# Mutating a minibinder against a DUF2141 protein

The target was a DUF2141 domain-containing protein from Sphingomonadaceae.

Target sequence: MTAKILTKSILAGALALTPSMVAAETCTGTLGGNAVKLTVQATGLRSGDGEVAFTVYADDKKRFLAKGGKLARVRVPARAPVTSACFWLPAGKYAVAQYHDENGDRNFNRTLWAPKEGFGFSNDAPTSIGLPSLDAARFTLPAAGRTLNMAMRYRQ

Starting binder sequence: QRRRTREELQTELERYIHRLIDEVLSREYASDEEFFAAMAEAFRRALARIEALGFSPEYFLLYMLEELIEGYERARRRRQ

Here is the predicted structure of the unmutated complex.
């Protein structure tokens, strides 16, 4: 598992030990000594332009897709066809949403200028008639950790 | 007067968003610029409702964008 942030100049500071050694893997969030690793992989990206945002929601219907309901979030430079990030979280149940912001513009009034954007949810929960419920996107993060592959969906 | 559940609010929001989509796609446009202006206005309305109902906007607007662009492209193909 490789995080995109490994392209930072801090990796040069590990030169003295091993050239293949990844600088300490930096995952978003630390929740004490019981944290386990959640790795998220956006798959099927059609370009490496811009960023991918990954958003973790708790297993809480009141917070799912709610303003202020995000448990954790990270933005990473996009890589095609796969973009990865990771989180430190306690074992439990969550949902994840992802978005490919190909132009890096967080102002949706400007999406007209870069219409090649994708999104998706854990379990590849369907989006054909709206956004999924928490029940459709919910998954278990076990004590051993987990890697999710989530298809990035684009317009056809 | 009862407070609506989160799920009821999401359904209300998505119903509103689909109404906006239908309004935009029911019109004929003389140019792509005219369509994009209509879409931008629909987005402003959607954003206001998304925020008023306490939702985070990005995934709802992405869903709306997908539906509008696909609907517009389908309408253009029928005229060719």
């Amino acid at each position: 598992m490789t995080a995109k942030i490994l392209t930072k100049s801090i990796l040069a500071g590990a030169l003295a030990l091993t050239p293949s050694m990844v600088a300490a893997e930096t995952c978003t969030g630390t929740l004490g000594g019981n944290a386990v690793k959640l790795t998220v992989q956006a798959t099927g990206l059609r370009s490496g332009d811009g960023e991918v945002a990954f958003t973790v929601y708790a297993d809480d219907k009141k917070r799912f897709l709610a303003k202020g309901g995000k448990l954790a979030r990270v933005r990473v430079p996009a890589r095609a066809p796969v973009t990865s990030a990771c989180f430190w979280l306690p074992a439990g149940k969550y949902a994840v949403a992802q978005y490919h912001d190909e132009n890096g513009d967080r102002n949706f009034n400007r999406t007209l200028w870069a219409p090649k954007e994708g999104f998706g949810f854990s379990n590849d929960a369907p989006t054909s008639i709206g956004l999924p419920s928490l029940d459709a996107a919910r998954f278990t993060l076990p004590a051993a950790g987990r890697t999710l592959n989530m298809a990035m969906r684009y317009r056809q | 007067q009862r407070r609506r559940t989160r799920e009821e609010l999401q359904t209300e929001l998505e119903r509103y968003i689909h109404r906006l989509i239908d309004e935009v796609l029911s019109r004929e446009y003389a140019s792509d610029e005219e369509f994009f202006a209509a879409m931008a206005e629909a987005f402003r309305r959607a954003l206001a409702r998304i925020e008023a109902l306490g939702f985070s906007p990005e995934y709802f607007l992405l869903y709306m964008l997908e539906e509008l662009i696909e609907g517009y492209e389908r309408a253009r193909r029928r005229r060719q």

All structures and changes in binding described here were computed predictions, not measurements.

## The binder's helical contacts

Trial 1 combined Y63->M and E70->W in helix 3, and the predicted outcome was a loss of binding relative to the starting design, which remained the baseline. Binder Y63 had rested against target F119, I129 and G130 and hydrogen-bonded to the G130 backbone, while binder E70 lay against target R155. Methionine lacks tyrosine's ring and hydroxyl, a plausible cost, but the variant could not be placed reliably and neither mutation was tested alone.

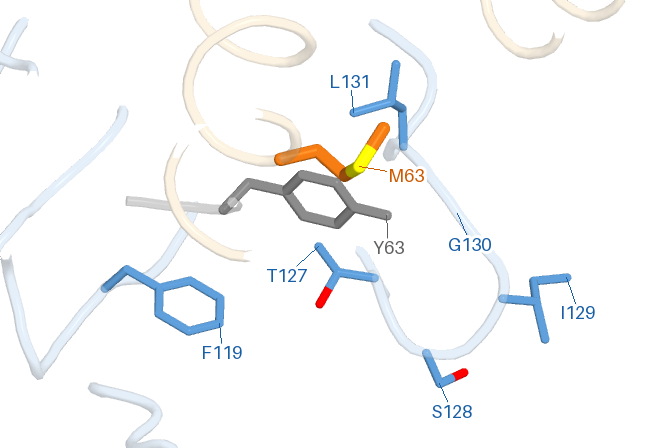
Y63->M, with the old side chain in gray, the new one in orange, and target residues including F119, I129 and G130 in blue. The close-ups each come from a single predicted structure, whose polar contacts are dashed; the text follows the consensus of the predictions, so the two can differ.

In trial 2, L62->E weakened predicted binding. This helix 3 leucine had nestled against target Y99, E117 and F119. The new arrangement was uncertain, but a carboxylate would probably be poorly accommodated beside two aromatic rings and another acid.

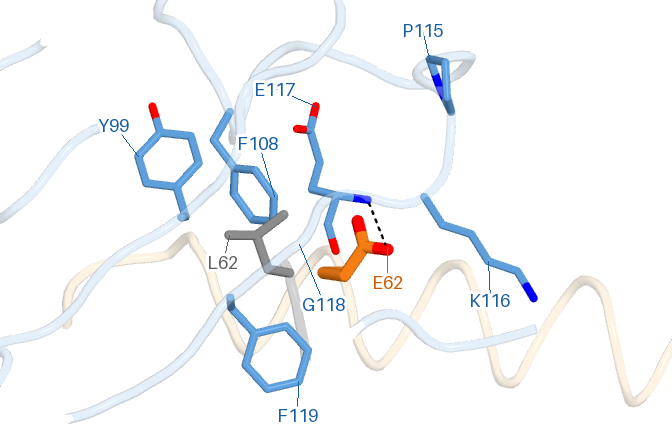
L62->E beside target Y99, E117 and F119.

With Q10->A in helix 1, the complex in trial 3 was expected to be less stable. The glutamine had hydrogen-bonded to the backbone of target L131. Alanine's methyl group cannot do so, which may explain the loss, although no dependable structure confirmed it.

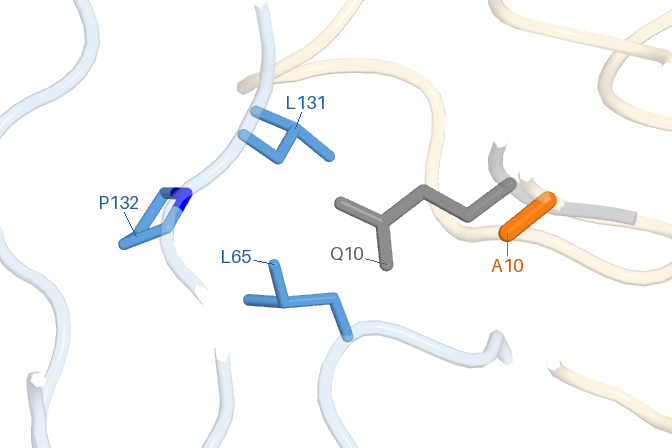
Q10->A near target L65, L131 and P132.

Trial 4 paired E14->D in helix 1 with I69->W in helix 3; the prediction was little difference, and neither was kept. Binder E14 had touched target G130 and hydrogen-bonded to the L131 backbone, whereas binder I69 had no consistent partner. With the variant's position unresolved, the contacts did not explain this tolerance.

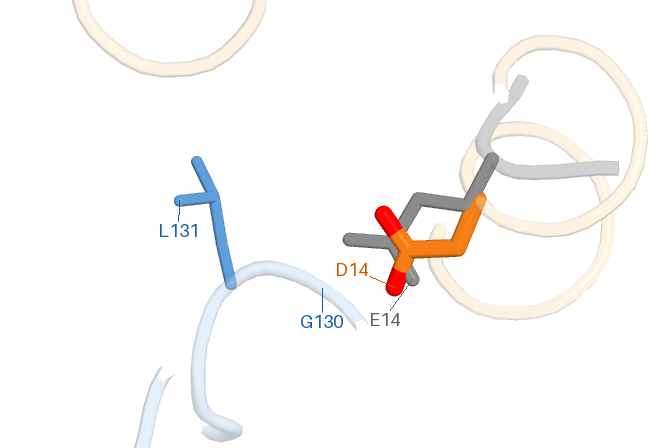
E14->D beside target G130 and L131.

In trial 5, F60->Y pushed predicted binding downward. The helix 3 phenylalanine had sat against two target leucines, L65 and L131. The tyrosine's placement was unclear, but its hydroxyl may have given up water without finding a polar partner.

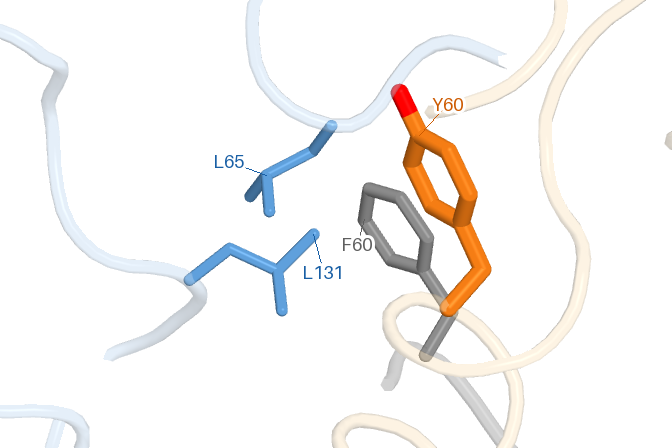
F60->Y with target L65 and L131.

Modeling in trial 6 suggested that, upon E58->W, the binder lost affinity. This helix 3 glutamate had formed salt bridges with target K70 and R73 and contacted target F108. No trustworthy structure emerged, but a bulky, neutral indole could not replace those charge pairs, a likely reason for the loss.

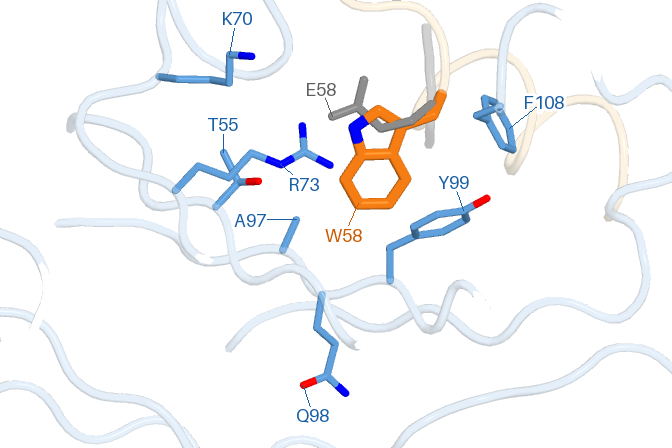
E58->W near target K70, R73 and F108.

Trial 7 combined L62->E with G71->V, both in helix 3, and the computed outcome was a loss. Binder G71 had made no lasting target contact, and the variant's binding geometry was uncertain. Replacing the leucine beside target Y99, E117 and F119 had already been harmful alone, so the valine's effect remained unknown.

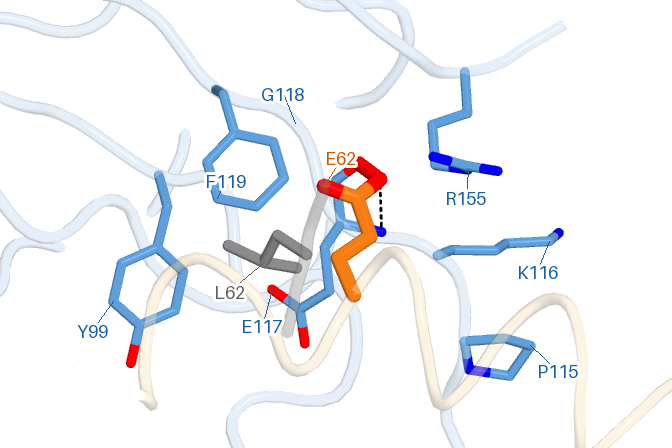
L62->E among target Y99, E117, F119 and R155.

## The binder's loop and helix 3

In trial 8, S56->D greatly strengthened predicted binding and entered the baseline. The serine, in the loop before helix 3, had shared a backbone-to-backbone hydrogen bond with target L65. Aspartate preserved it and added a salt bridge to target K70. Elsewhere, binder Y59 gained contact with target T55, and binder E70 with target Q156. The extra negative charge probably complemented the basic patch already engaged by binder E58, helping to anchor the loop.

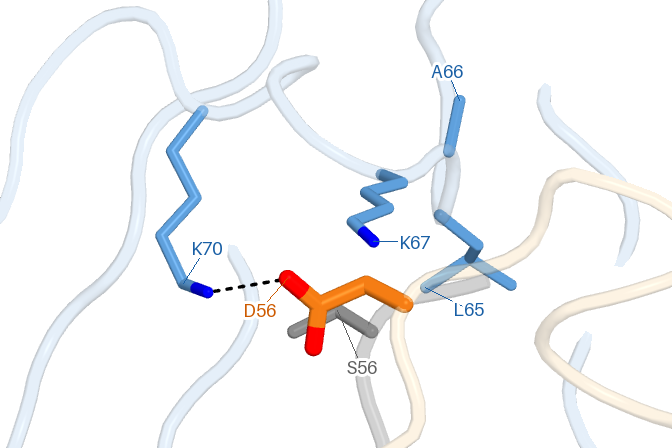
S56->D beside target L65, A66, K67 and K70.

With E58->R and Y59->N in helix 3, the complex in trial 9 was expected to be far less stable than the new baseline. Binder E58 had paired with target K70 and R73 and hydrogen-bonded to target Y99. Binder Y59 had hydrogen-bonded to target T55 and covered the target's strand residues A97, Q98, Y99 and F121. Charge repulsion and the missing ring could both have contributed, but their effects were not separated and the new contacts could not be assigned.

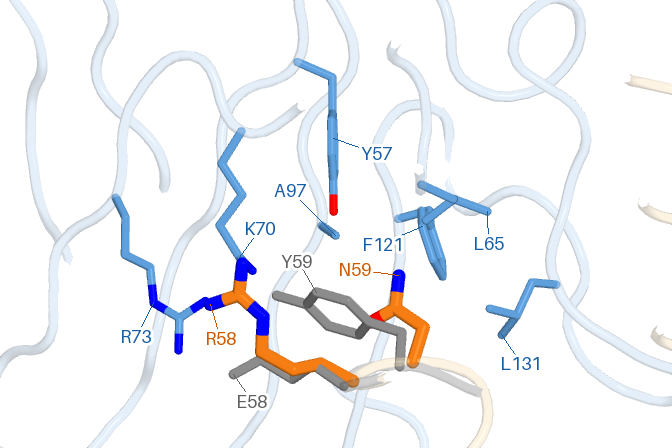
E58->R and Y59->N, laid onto the earlier design's pose, near target K70, R73, A97 and F121.

Trial 10 introduced E66->M in helix 3; the prediction was better binding, and the mutation was carried forward. Glutamate had made a salt bridge with target R155 and a hydrogen bond to the target E117 backbone. Methionine instead lay against target F119, R153, Y154 and R155, while binder Y63 gained contact with target L131. An uncharged residue may have suited this site because polar bonds do not always repay the cost of stripping water from a carboxylate.

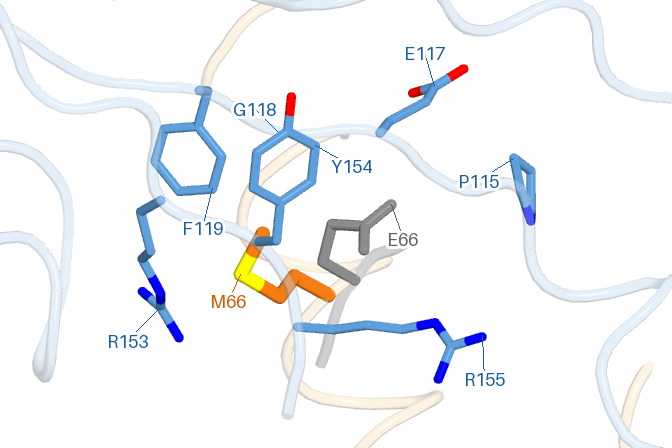
E66->M among target E117, F119, R153, Y154 and R155.

## Helix 1 and the target's loops

In trial 11, Q10->M together with the loop mutation F55->M lowered predicted binding. Binder Q10 had hydrogen-bonded to the backbones of target L131 and P132, and binder F55 had leaned on target L65. Binder M10 only grazed that leucine, and M55 merely brushed target L65, A66 and K67. Helix 1 also lost packing against target K61 and I129, which new contacts with target F64 and L65 apparently did not offset. The result agreed with trial 3, though either mutation could have contributed.

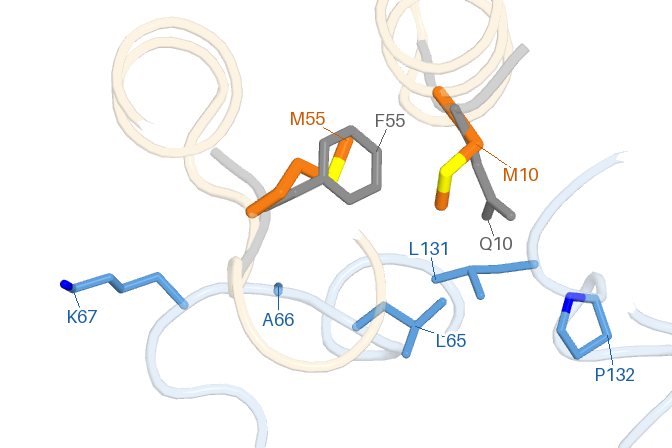
Q10->M and F55->M near target L65, K67, L131 and P132.

Modeling in trial 12 suggested that, upon H18->Y, the binder lost much of its affinity. Histidine had rested on target I129; tyrosine kept that contact and added hydrogen bonds to the backbones of target I129 and G130. However, binder L62 lost contact with target E117, and binder Y63 with target I129. The larger ring may have gained its local bonds by disturbing the fit of helix 3.

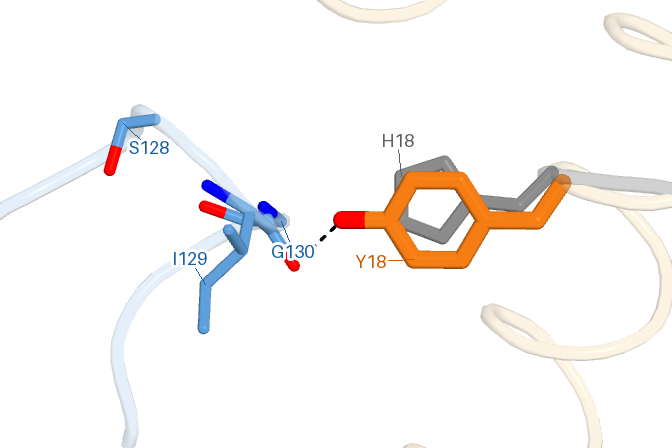
H18->Y beside target S128, I129 and G130.

Trial 13 paired R6->P with E14->M, and the predicted outcome was an improvement, so both joined the baseline. Proline touched target K61 and K62, as arginine had. Methionine stayed against target G130 but gave up glutamate's hydrogen bond to the target L131 backbone. Removing a positive charge beside two lysines may have helped, and proline is often tolerated near the start of a helix, but neither mutation could be credited alone.

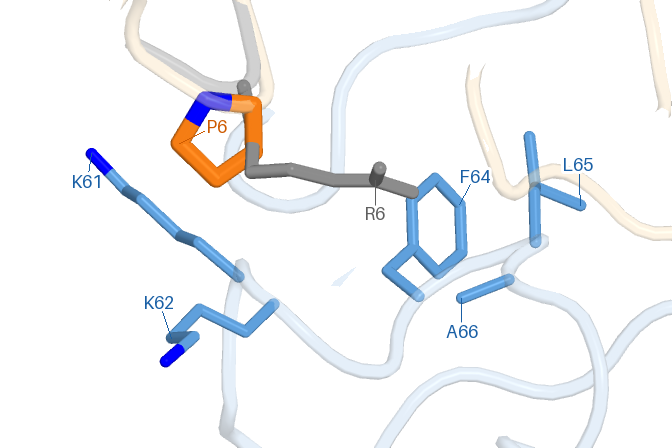
R6->P near target K61, K62 and F64.

## Contacts around the target's basic residues

In trial 14, E73->V left predicted binding essentially unchanged and was not adopted. The glutamate, late in helix 3, had formed a salt bridge with target R155, whereas valine found no regular partner. That charge pair apparently contributed little, as is common where water competes for both charges.

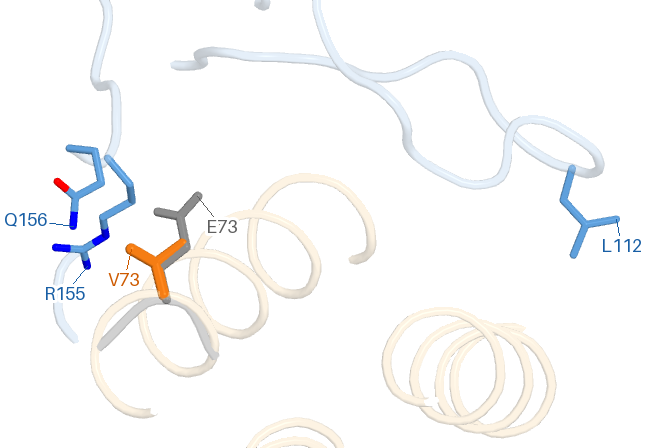
E73->V near target L112, R155 and Q156.

With M66->A, the complex in trial 15 was expected to be about as stable as before, and the baseline kept methionine. Its packing against target F119, R153, Y154 and R155 shrank to glancing contacts with F119 and R155. Binder E70 also lost interactions with target R155 and Q156, while binder F36 reached target W113. The tolerance of alanine suggested that the gain in trial 10 owed more to removing glutamate than to methionine's bulk.

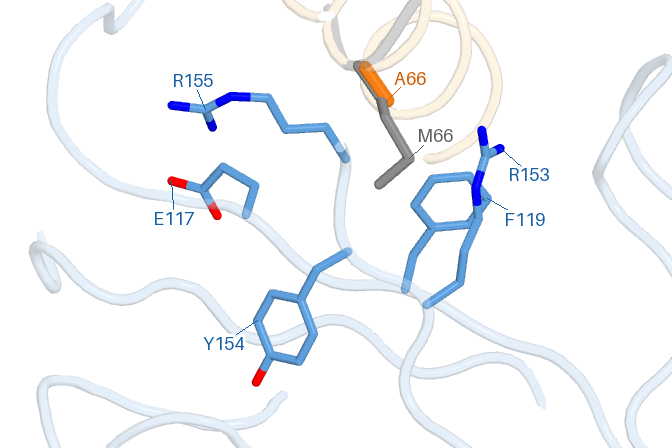
M66->A among target F119, R153, Y154 and R155.

Trial 16 combined F36->E in helix 2 with D56->I in the loop; the prediction was far worse binding. Binder position 36 exchanged a faint contact with target L112 for packing against target W113. Isoleucine retained the backbone bond to target L65 and touched target Y57, A66, K67 and K70, but the salt bridge was gone. Binder L62 gained contact with target F119, while binder E58 lost its hydrogen bond to target Y99 and binder Y59 its packing against target T55. Given trial 8, losing the aspartate was a likely cause, although F36->E may have shared in it.

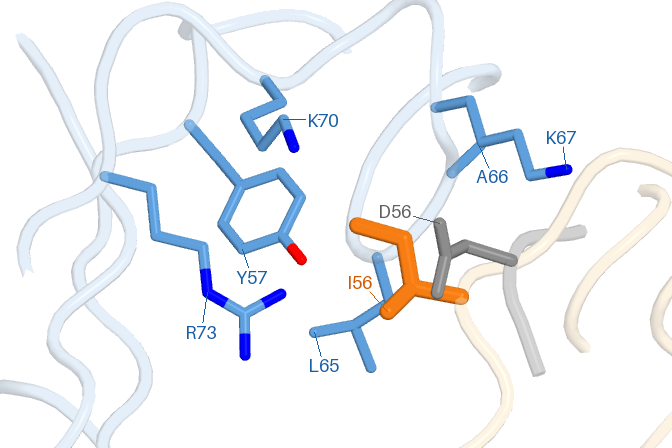
D56->I beside target Y57, L65, K67 and K70.

In trial 17, E7->S moved predicted binding little in either direction, and the baseline stood. The helix 1 glutamate had formed a salt bridge with target K61, which serine scarcely reached, and binder F43 gained contact with target F108. Either the bridge was worth little or the new contact compensated for it.

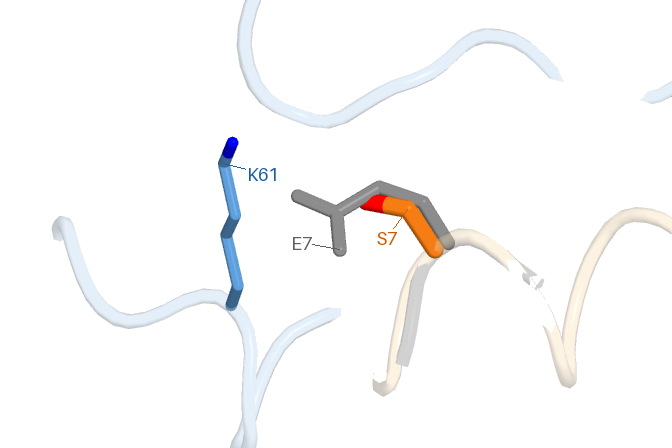
E7->S beside target K61.

## The interface as a whole

The best design was that of trial 13, carrying R6->P, E14->M, S56->D and E66->M. It was predicted to bind far better than the start, and its interface was modeled with confidence.

Final binder sequence: QRRRTPEELQTELMRYIHRLIDEVLSREYASDEEFFAAMAEAFRRALARIEALGFDPEYFLLYMLMELIEGYERARRRRQ

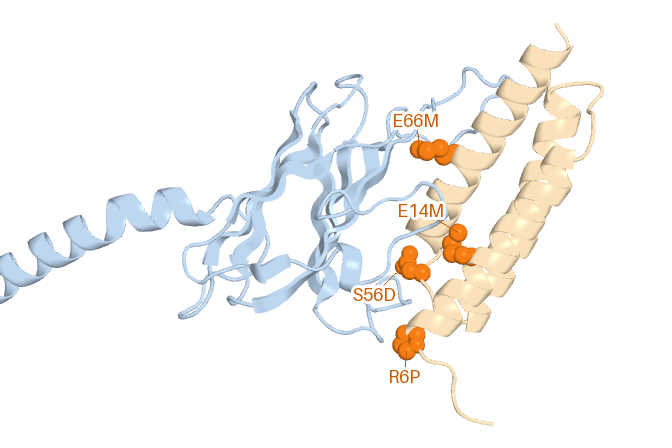
The final complex, with the target in pale blue, the binder in pale orange, and side chains that differ from the start as orange spheres.

The predictions favored acidic residues at binder positions 56 and 58, facing the patch formed by target K70 and R73. Beside them, they favored nonpolar binder F60 against target L65 and L131, and binder L62 against target Y99. Binder Y59 and Y63 supplied both aromatic packing and hydrogen bonds, although each was mutated only in a pair. In helix 1, glutamine was preferred at position 10, where it bonded to the target backbone, and P6 and M14 were favored together. Binder position 66 did best uncharged, whether methionine or alanine, while the salt bridges from binder E7 and E73 appeared dispensable.

The predictions argued against removing the acids at binder positions 56 and 58, placing glutamate at 62 or 66, or introducing tyrosine at 18 or 60. Additional contacts at one site were no guarantee of better predicted binding when helix 3 lost contacts elsewhere.